Scientist: How does a nanobody grip a largely helical surface where greasy side chains lie among charged and polar ones? It has to cover the first kind without leaving the others short of partners. Our target is a DUF86 domain-containing protein from Ignavibacteria.

Target sequence: MGNEDRIRILHMIDAAVEALSFIDDVDKKIFSQSRILILSVIKDIEIIGEAASKISEETKLLYSEIPWKDIVGMRNRLIHGYFDVNINLVWNTTKNNLPPLIKSLKEIITKENE

Starting nanobody: EVQLQESGGGLVQAGGSLRLSCAASGRTSSILAMGWFRQAPGKEREFVAEIRWSDGSTYYADSVKGRFTISRDNAKNTVYLQMNSLKPEDTAVYYCAALLGDSGLKLYWGQGTQVTVSS

Predicted structure:
């Protein structure tokens, strides 16, 4: 795995951890009403998708258990123009999909450090 | 573009109070909301409170409900955070945030103010 792909994976981890931290002390009702909080989480999801879109095909094939296409596609669905976002999708993606993604990405970094 | 300046941080004993202020300057006519986040050493930044600029609606993280009150002065483009019944776990750098909606949604951050709560 090249150094650029390592940096991209580290950026994905950092953004995912931050997004989870933003909603750690709030419920879905507060999240859906807070414009700043929604935008902060969306920004982190954009970072994850952007970094994933730039991962080399070689790395994607090597770690094919990661749903690279879904991650890139998720970003594109969330960013469909000026604040045209499904808030439920953002919440569910953050709560349910980011934790297992973080685990998988950290395993890649650990393996590549061996 | 906007500049945010926090003030009011400091050292306080547990059970005490502090009042933070954040003044917005520059192109402030399109402010949609302002709020507060905090970051403790070795932790990620977390949500504290937000106030909607149009109607004054307020939103709080669970850990601060009943202890913290966010308020605003529209004429001064300033948001306040009244922090009562402070606990050591409230120790953090507190960041002001502002959401502007002129030609797109744009989020601005202050440089932060330190709050330290001693036991």
């Amino acid at each position: 795995m090249g150094n650029e792909d390592r940096i991209r994976i580290l950026h994905m981890i950092d953004a995912a951890v931050e997004a989870l931290s933003f909603i750690d002390d709030v419920d879905k009702k507060i999240f859906s009403q807070s414009r700043i909080l929604i935008l902060s989480v969306i920004k982190d999801i954009e970072i994850i998708g952007e970094a994933a879109s730039k991962i080399s095909e070689e790395t994607k094939l090597l770690y094919s258990e990661i749903p690279w296409k879904d991650i890139v596609g998720m970003r594109n669905r969330l960013i469909h123009g000026y604040f045209d976002v499904n808030i439920n999708l953002v919440w569910n993606t953050t709560k349910n999909n980011l934790p297992p993604l973080i685990k998988s990405l950290k395993e890649i970094i650990t393996k590549e450090n061996e | 573009e906007v500049q945010l300046q926090e003030s009011g941080g400091g050292l306080v004993q547990a059970g005490g109070s502090l009042r933070l202020s954040c003044a917005a300057s520059g192109r402030t006519s399109s402010i949609l909301a302002m709020g507060w986040f905090r970051q403790a050493p070795g932790k990620e930044r977390e949500f504290v409170a937000e106030i909607r600029w149009s109607d004054g609606s307020t939103y709080y993280a669970d850990s601060v409900k009943g202890r913290f009150t966010i308020s605003r002065d529209n004429a001064k483009n300033t948001v306040y955070l009244q922090m009562n019944s402070l606990k050591p776990e409230d120790t953090a750098v507190y960041y002001c945030a502002a959401l502007l909606g002129d030609s797109g949604l744009k989020l601005y951050w202050g440089q932060g103010t330190q709050v330290t709560v001693s036991s």

Colleague: All structures and binding effects we discuss are computed predictions rather than measurements. Numbering runs sequentially along each chain, with no antibody scheme.

At the start, the binder's framework lays Phe37 against target Phe22 and Ile36, and Phe47 against target Val26 and Leu37, while its CDR loops gather around target Gln33 to Ile36. Each step makes swaps in the template, meaning the best design so far.

Scientist: What does Y59E+L105Q do?

Colleague: The modelled interface deteriorates, so the template stays. In CDR2, Glu59 rests against target Gln33 as tyrosine does. In CDR3, Gln105 gains a hydrogen bond to target Arg35 but gives up leucine's contact with target Tyr82 and Phe83. That may be a poor trade, though either swap could be responsible.

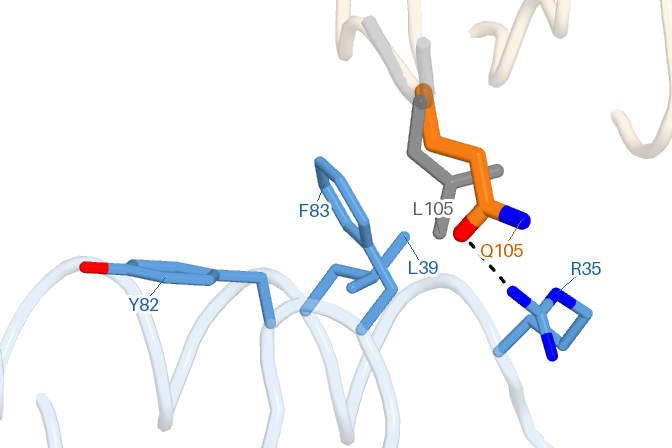
L105Q with target Arg35, Tyr82 and Phe83, showing the old side chain in gray, the new in orange and the target's residues in blue. Here and below, any dashes link polar atoms that lie close in one sampled model; only those that persist from model to model count as bonds in the text.

Scientist: And Y59I+L99N?

Colleague: The modelled interface improves, and this becomes the template. Ile59 reaches target Ile30 and Ser34 as well as Gln33. In CDR3, Asn99 keeps leucine's contact with target Arg35, adds a hydrogen bond to it and meets target Leu39. Elsewhere, binder Leu32 gains contact with target Arg35, and binder Leu107 with target Leu39 and Ser40. An amide plausibly suits arginine better than a hydrocarbon does, but the swaps share the credit.

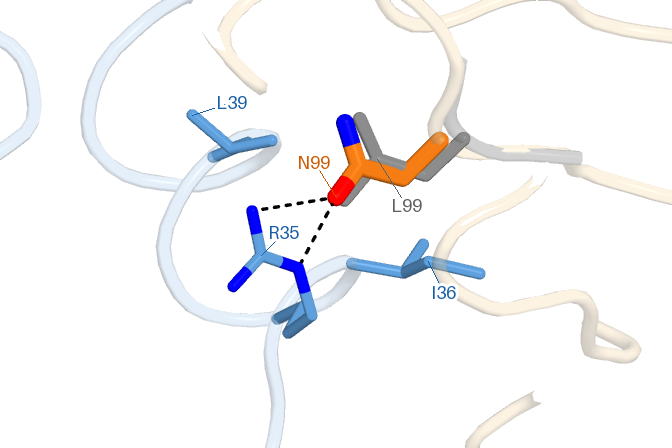
L99N with target Arg35, Ile36 and Leu39.

Scientist: What about N99D+S103L?

Colleague: It is predicted to be harmless but no advance, so the template stands. Asp99 turns the hydrogen bond with target Arg35 into a salt bridge, whose benefit may be offset by the cost of stripping water from a charge. Position 103 in CDR3 has no lasting target contact as serine or leucine.

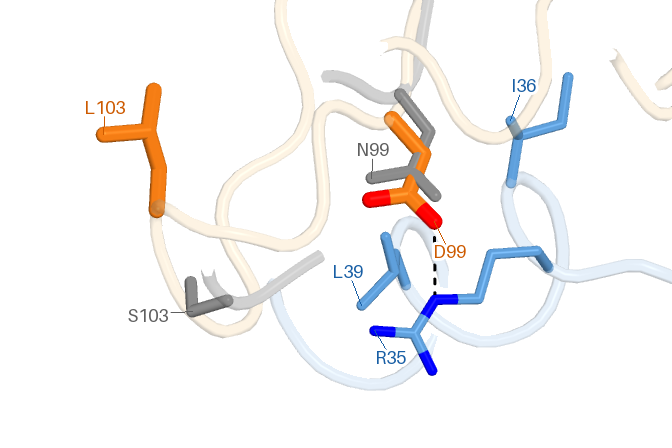
N99D+S103L with target Arg35, Ile36 and Leu39.

Scientist: How does G35L+S103A fare?

Colleague: The modelled interface deteriorates sharply, and the binder can no longer be placed reliably. Its Gly35, in CDR1, only grazes target Ile36, and Ser103 has no steady partner. I suspect glycine leaves room that leucine would fill, though this pair doesn't isolate that.

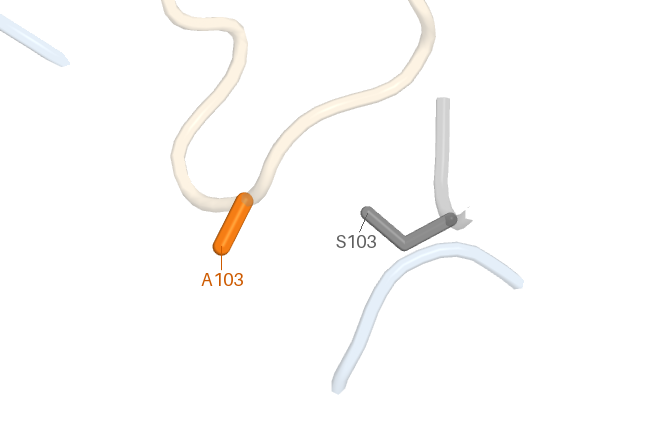
S103A, superimposed on the template's pose, with no target residue near enough to draw.

Scientist: What happens with E50S+G104Y?

Colleague: It is predicted to be very harmful, leaving no dependable binding arrangement. In the template, Glu50 of CDR2 hydrogen-bonds to target Ser34 and to the backbone of target Arg35 and Ile36, while the backbone of Gly104 in CDR3 bonds to target Arg35. Serine is probably too short to replace glutamate, and tyrosine may distort the loop.

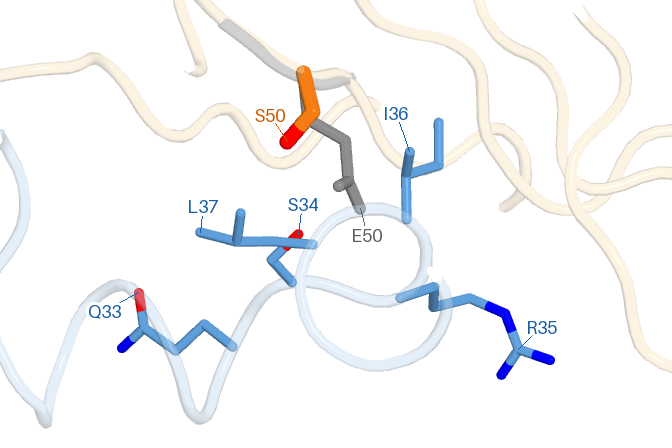
E50S, superimposed on the template's pose, with target Ser34, Arg35 and Ile36.

Scientist: And N99Y+L107F?

Colleague: The modelled interface deteriorates severely, with no trustworthy placement. The template's Asn99 bonds to target Arg35, and its Leu107, also in CDR3, nestles against target Ile36, Leu39 and Ser40. Aromatic rings at both positions may be more than this space can hold.

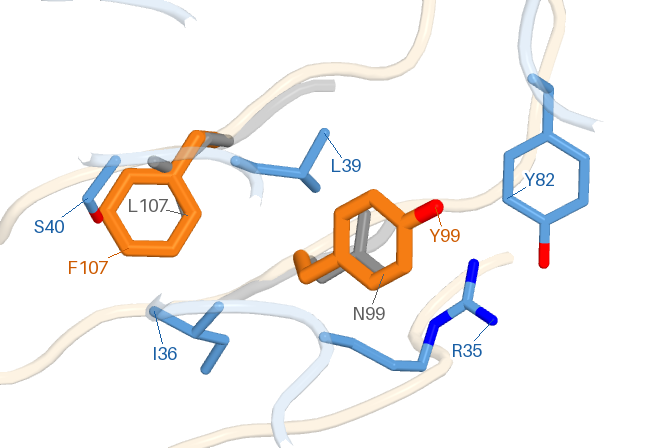
N99Y+L107F, overlaid on the template's pose, with target Arg35, Ile36, Leu39 and Ser40.

Scientist: What comes of E50M+G104S?

Colleague: This is predicted to be very harmful, and the binder's position becomes uncertain. Methionine has roughly glutamate's reach but lacks the oxygens that accept hydrogen bonds from target Ser34 and the adjoining backbone. Even serine might also restrict a turn that binder Gly104 allows.

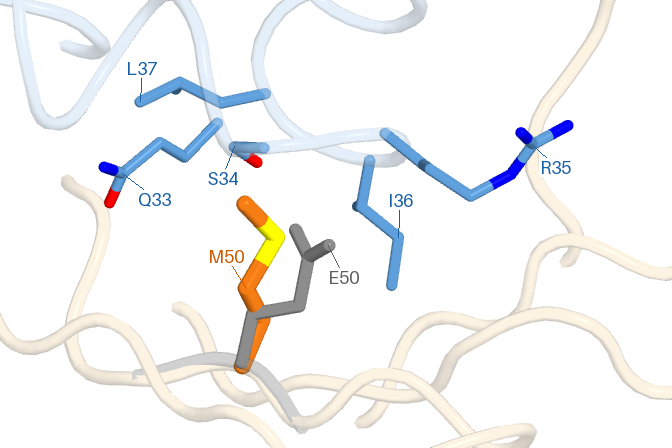
E50M, overlaid on the template's pose, with target Ser34, Arg35 and Ile36.

Scientist: And E50K+G104N?

Colleague: Again the modelled interface deteriorates greatly, and no convincing complex emerges. Lysine donates hydrogen bonds where the target's backbone seems to need an acceptor, and it would bring positive charge near target Arg35. Losing binder Gly104 may contribute too.

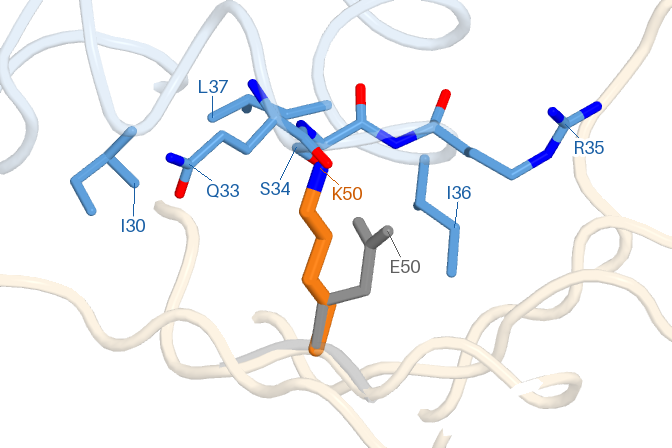
E50K, placed in the template's pose, with target Ile30 and Gln33 through Leu37.

Scientist: What does R52W+S103Y do?

Colleague: It is predicted to be strongly harmful. Arg52 in CDR2 hydrogen-bonds to the backbone of target Gln33, whereas Trp52 leans against target Arg35 instead. Binder Tyr103, like serine, finds no steady partner. The lost bond is the visible suspect, although an effect on CDR3's shape remains possible.

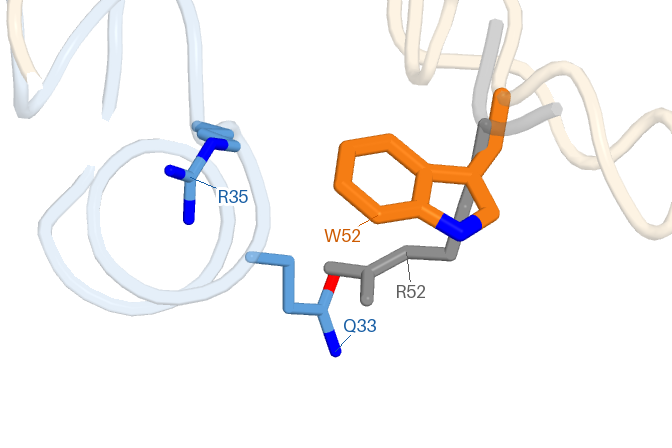
R52W with target Gln33 and Arg35.

Scientist: How about L105Y+L107S?

Colleague: The modelled interface deteriorates drastically, leaving the docking unresolved. Both CDR3 leucines touch target Leu39 in the template, and Leu107 also covers target Ile36 and Ser40. Serine would supply less nonpolar surface, while tyrosine may fit awkwardly.

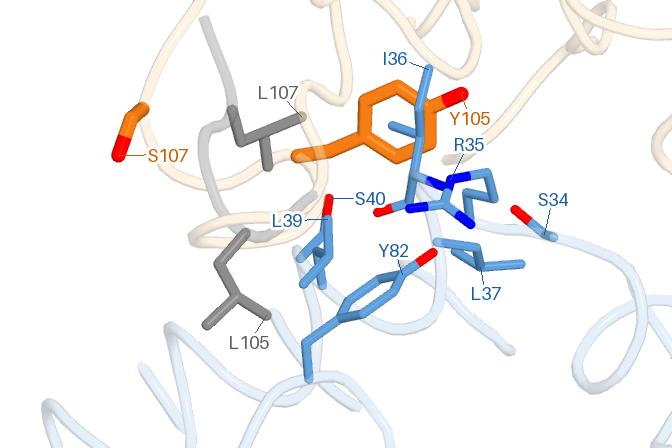
L105Y+L107S, placed in the template's pose, with target Ile36, Leu39, Ser40 and Tyr82.

Scientist: And L32P+I59A?

Colleague: That pair is predicted to be harmful. In CDR1, Pro32 loses leucine's contact with target Arg35. Binder Ala59 only brushes target Ile30 and Ser34, where isoleucine sits against both and Gln33. Each swap removes contact, and proline may also bend the loop.

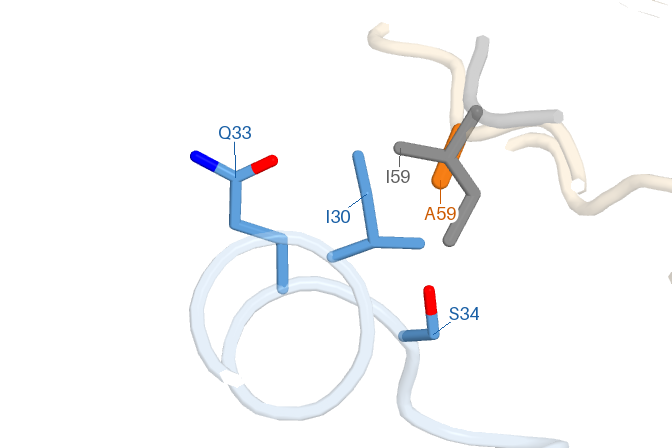
I59A with target Ile30, Gln33 and Ser34.

Scientist: What follows from A98I+L107M?

Colleague: The modelled interface deteriorates badly. Binder Met107 keeps target Ile36 and Leu39 but loses Ser40. In CDR3, Ala98 skims target Ile36, while Ile98 makes no stable contact. These small changes don't explain so large a drop.

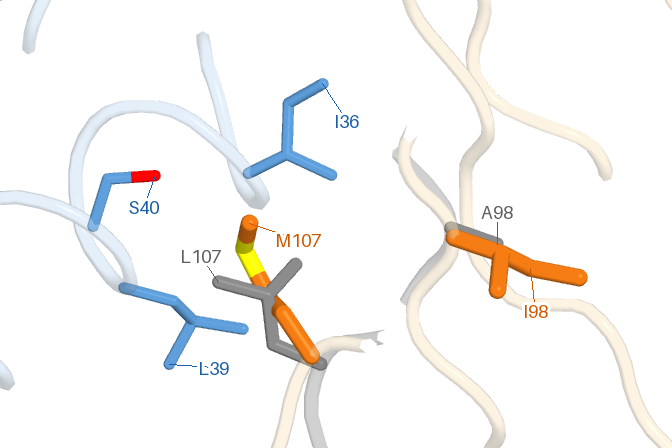
A98I+L107M with target Ile36, Leu39 and Ser40.

Scientist: And S103A+L107I?

Colleague: The modelled interface holds about level, and the template is kept. Binder Ile107 meets target Ile36, Leu39 and Ser40 just as leucine does, as suits a hydrocarbon of equal size. Binder Ala103 still has no steady contact. Its being tolerated here points toward G35L as the trouble in G35L+S103A.

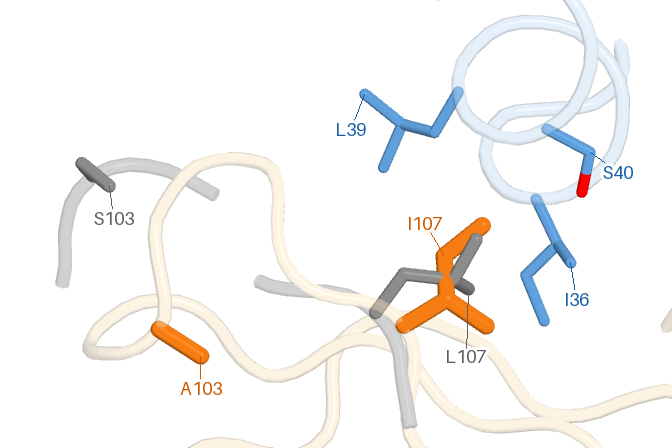
S103A+L107I with target Ile36, Leu39 and Ser40.

Scientist: What about E50K+A98V?

Colleague: It is predicted to be very harmful, with no credible placement. Binder Gly104 is intact this time, which strengthens the case that Glu50's hydrogen bonds to the target matter. Yet valine enlarges binder Ala98, near target Ile36, and isoleucine there also accompanies a large loss, so the blame stays shared.

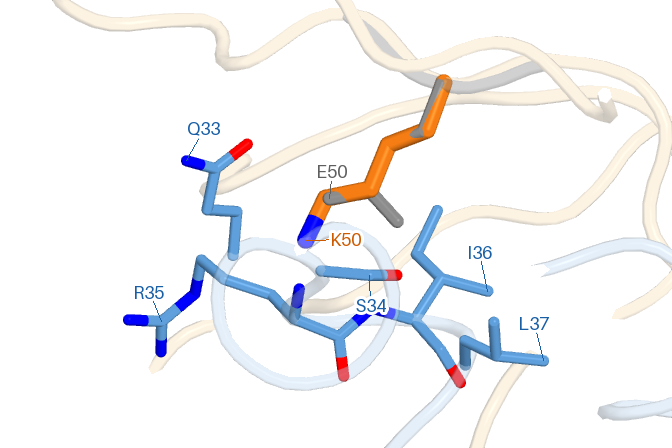
E50K, superimposed on the template's pose, with target Gln33 through Leu37.

Scientist: How does N99Y+L107Y turn out?

Colleague: The modelled interface deteriorates steeply. Binder Tyr99 touches target Arg35, Ile36 and Leu39 but lacks asparagine's hydrogen bond, and Tyr107 loses target Ile36. Binder Leu32 and Ala33 also lose contacts, and Glu50 loses its bond to the backbone of target Arg35. The rings seem to wedge their neighbours away.

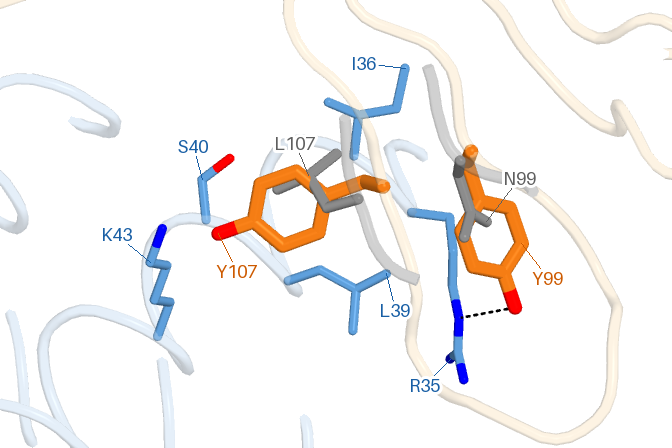
N99Y+L107Y with target Arg35, Ile36, Leu39 and Ser40.

Scientist: And E50R+G104M?

Colleague: This is predicted to be severely harmful, and the binder finds no reliable seat. Arginine is bulky and positive, so it is unlikely to replace glutamate's bonds around target Ser34. Methionine could also disturb the backbone bond from binder Gly104 to target Arg35.

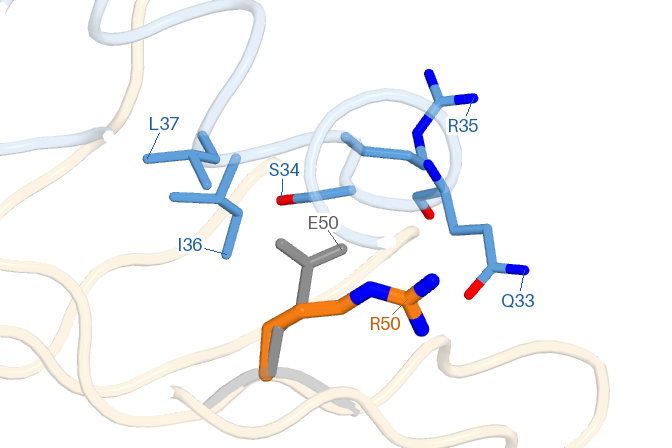
E50R, overlaid on the template's pose, with target Ser34, Arg35 and Ile36.

Scientist: What does M34V+L107A give?

Colleague: The modelled interface deteriorates. Position 34 in CDR1 has only glancing contact with target Ile36 either way. Binder Ala107 scarcely reaches target Ile36 and Leu39 and no longer meets Ser40, suggesting that alanine underfills leucine's space.

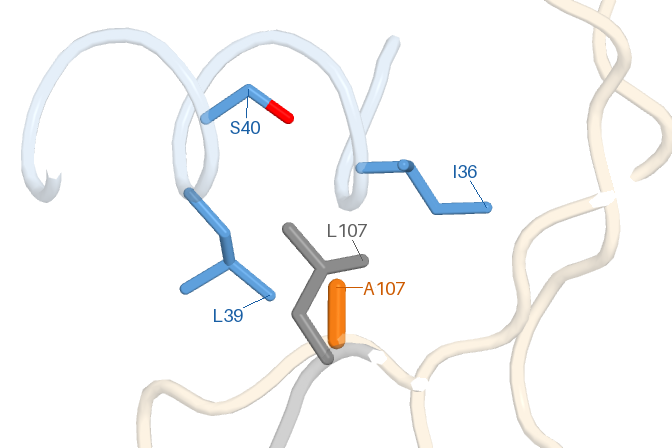
L107A with target Ile36, Leu39 and Ser40.

Scientist: And R52Y+S103R?

Colleague: It is predicted to be highly harmful. Binder Tyr52 forfeits the bond to target Gln33's backbone and hardly meets target Arg35, while Arg103 gains no steady partner. Farther away, binder Phe47 loses target Val26, and binder Ala61 and Asp62 lose their hold on target Asp25, as though the whole nanobody shifts.

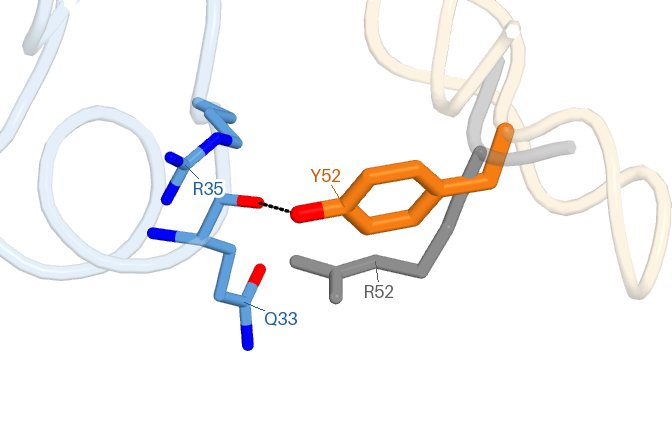
R52Y with target Gln33 and Arg35.

Scientist: What happens with L32E+I59L?

Colleague: It is predicted to be helpful and becomes the template, though the contacts don't explain why. Binder Glu32 touches target Arg35 less than leucine does, and Leu59 keeps target Gln33 and Ser34 but loses Ile30. Target Ile36 gains binder Phe47 and loses Ala33, and binder Asn99 loses its hydrogen bond. Longer-range attraction between Glu32 and the target's arginine might help, but neither swap is isolated.

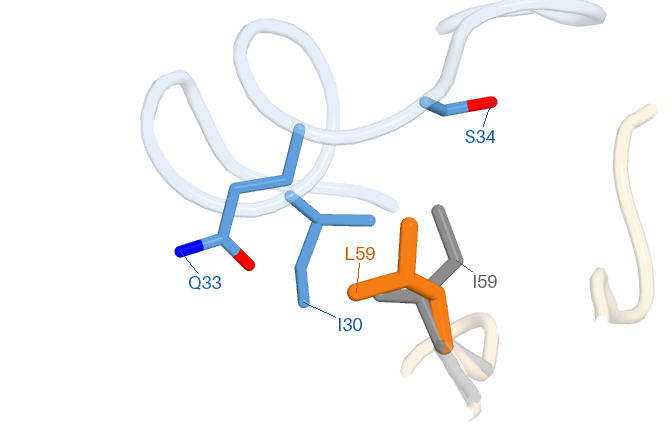
I59L with target Ile30, Gln33 and Ser34.

Scientist: Which design comes out best overall?

Colleague: That one, carrying L32E+Y59L+L99N relative to the start. Its modelled interface is far better than the original's and is predicted with confidence.

Final nanobody: EVQLQESGGGLVQAGGSLRLSCAASGRTSSIEAMGWFRQAPGKEREFVAEIRWSDGSTLYADSVKGRFTISRDNAKNTVYLQMNSLKPEDTAVYYCAANLGDSGLKLYWGQGTQVTVSS

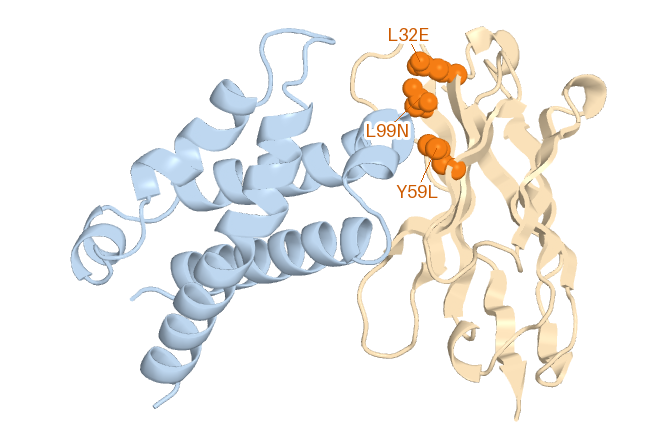
The whole final complex, with the target pale blue, the binder pale orange and the side chains changed by L32E+Y59L+L99N as orange spheres.

Scientist: So what does this target want from a binder?

Colleague: The predictions favor hydrogen-bond partners for target Gln33 to Ile36, surrounded by closely fitted nonpolar side chains. On the binder, that means an accepting carboxylate at Glu50 and a donor at Arg52, with leucine or isoleucine at 59 and 107. Binder Leu105 covers target Leu39, Ile79 and Val85. Near target Arg35, the binder does well with compact asparagine or aspartate at 99, and accommodates glutamate at 32.

The framework carries contacts too, although no step varies it: binder Phe37 and Phe47 cover target Phe22, Val26, Ile36 and Leu37, binder Arg45 pairs with target Glu18, and binder Asp62 and Ser63 hydrogen-bond to target Asp25.

Because the swaps come in pairs, the cautions are inferences. The predictions favor keeping the binder's Glu50 and Arg52, leaving its Gly35, Ala98 and Gly104 small, and avoiding both a shortened side chain at 107 and aromatic rings at 99 and 107 together.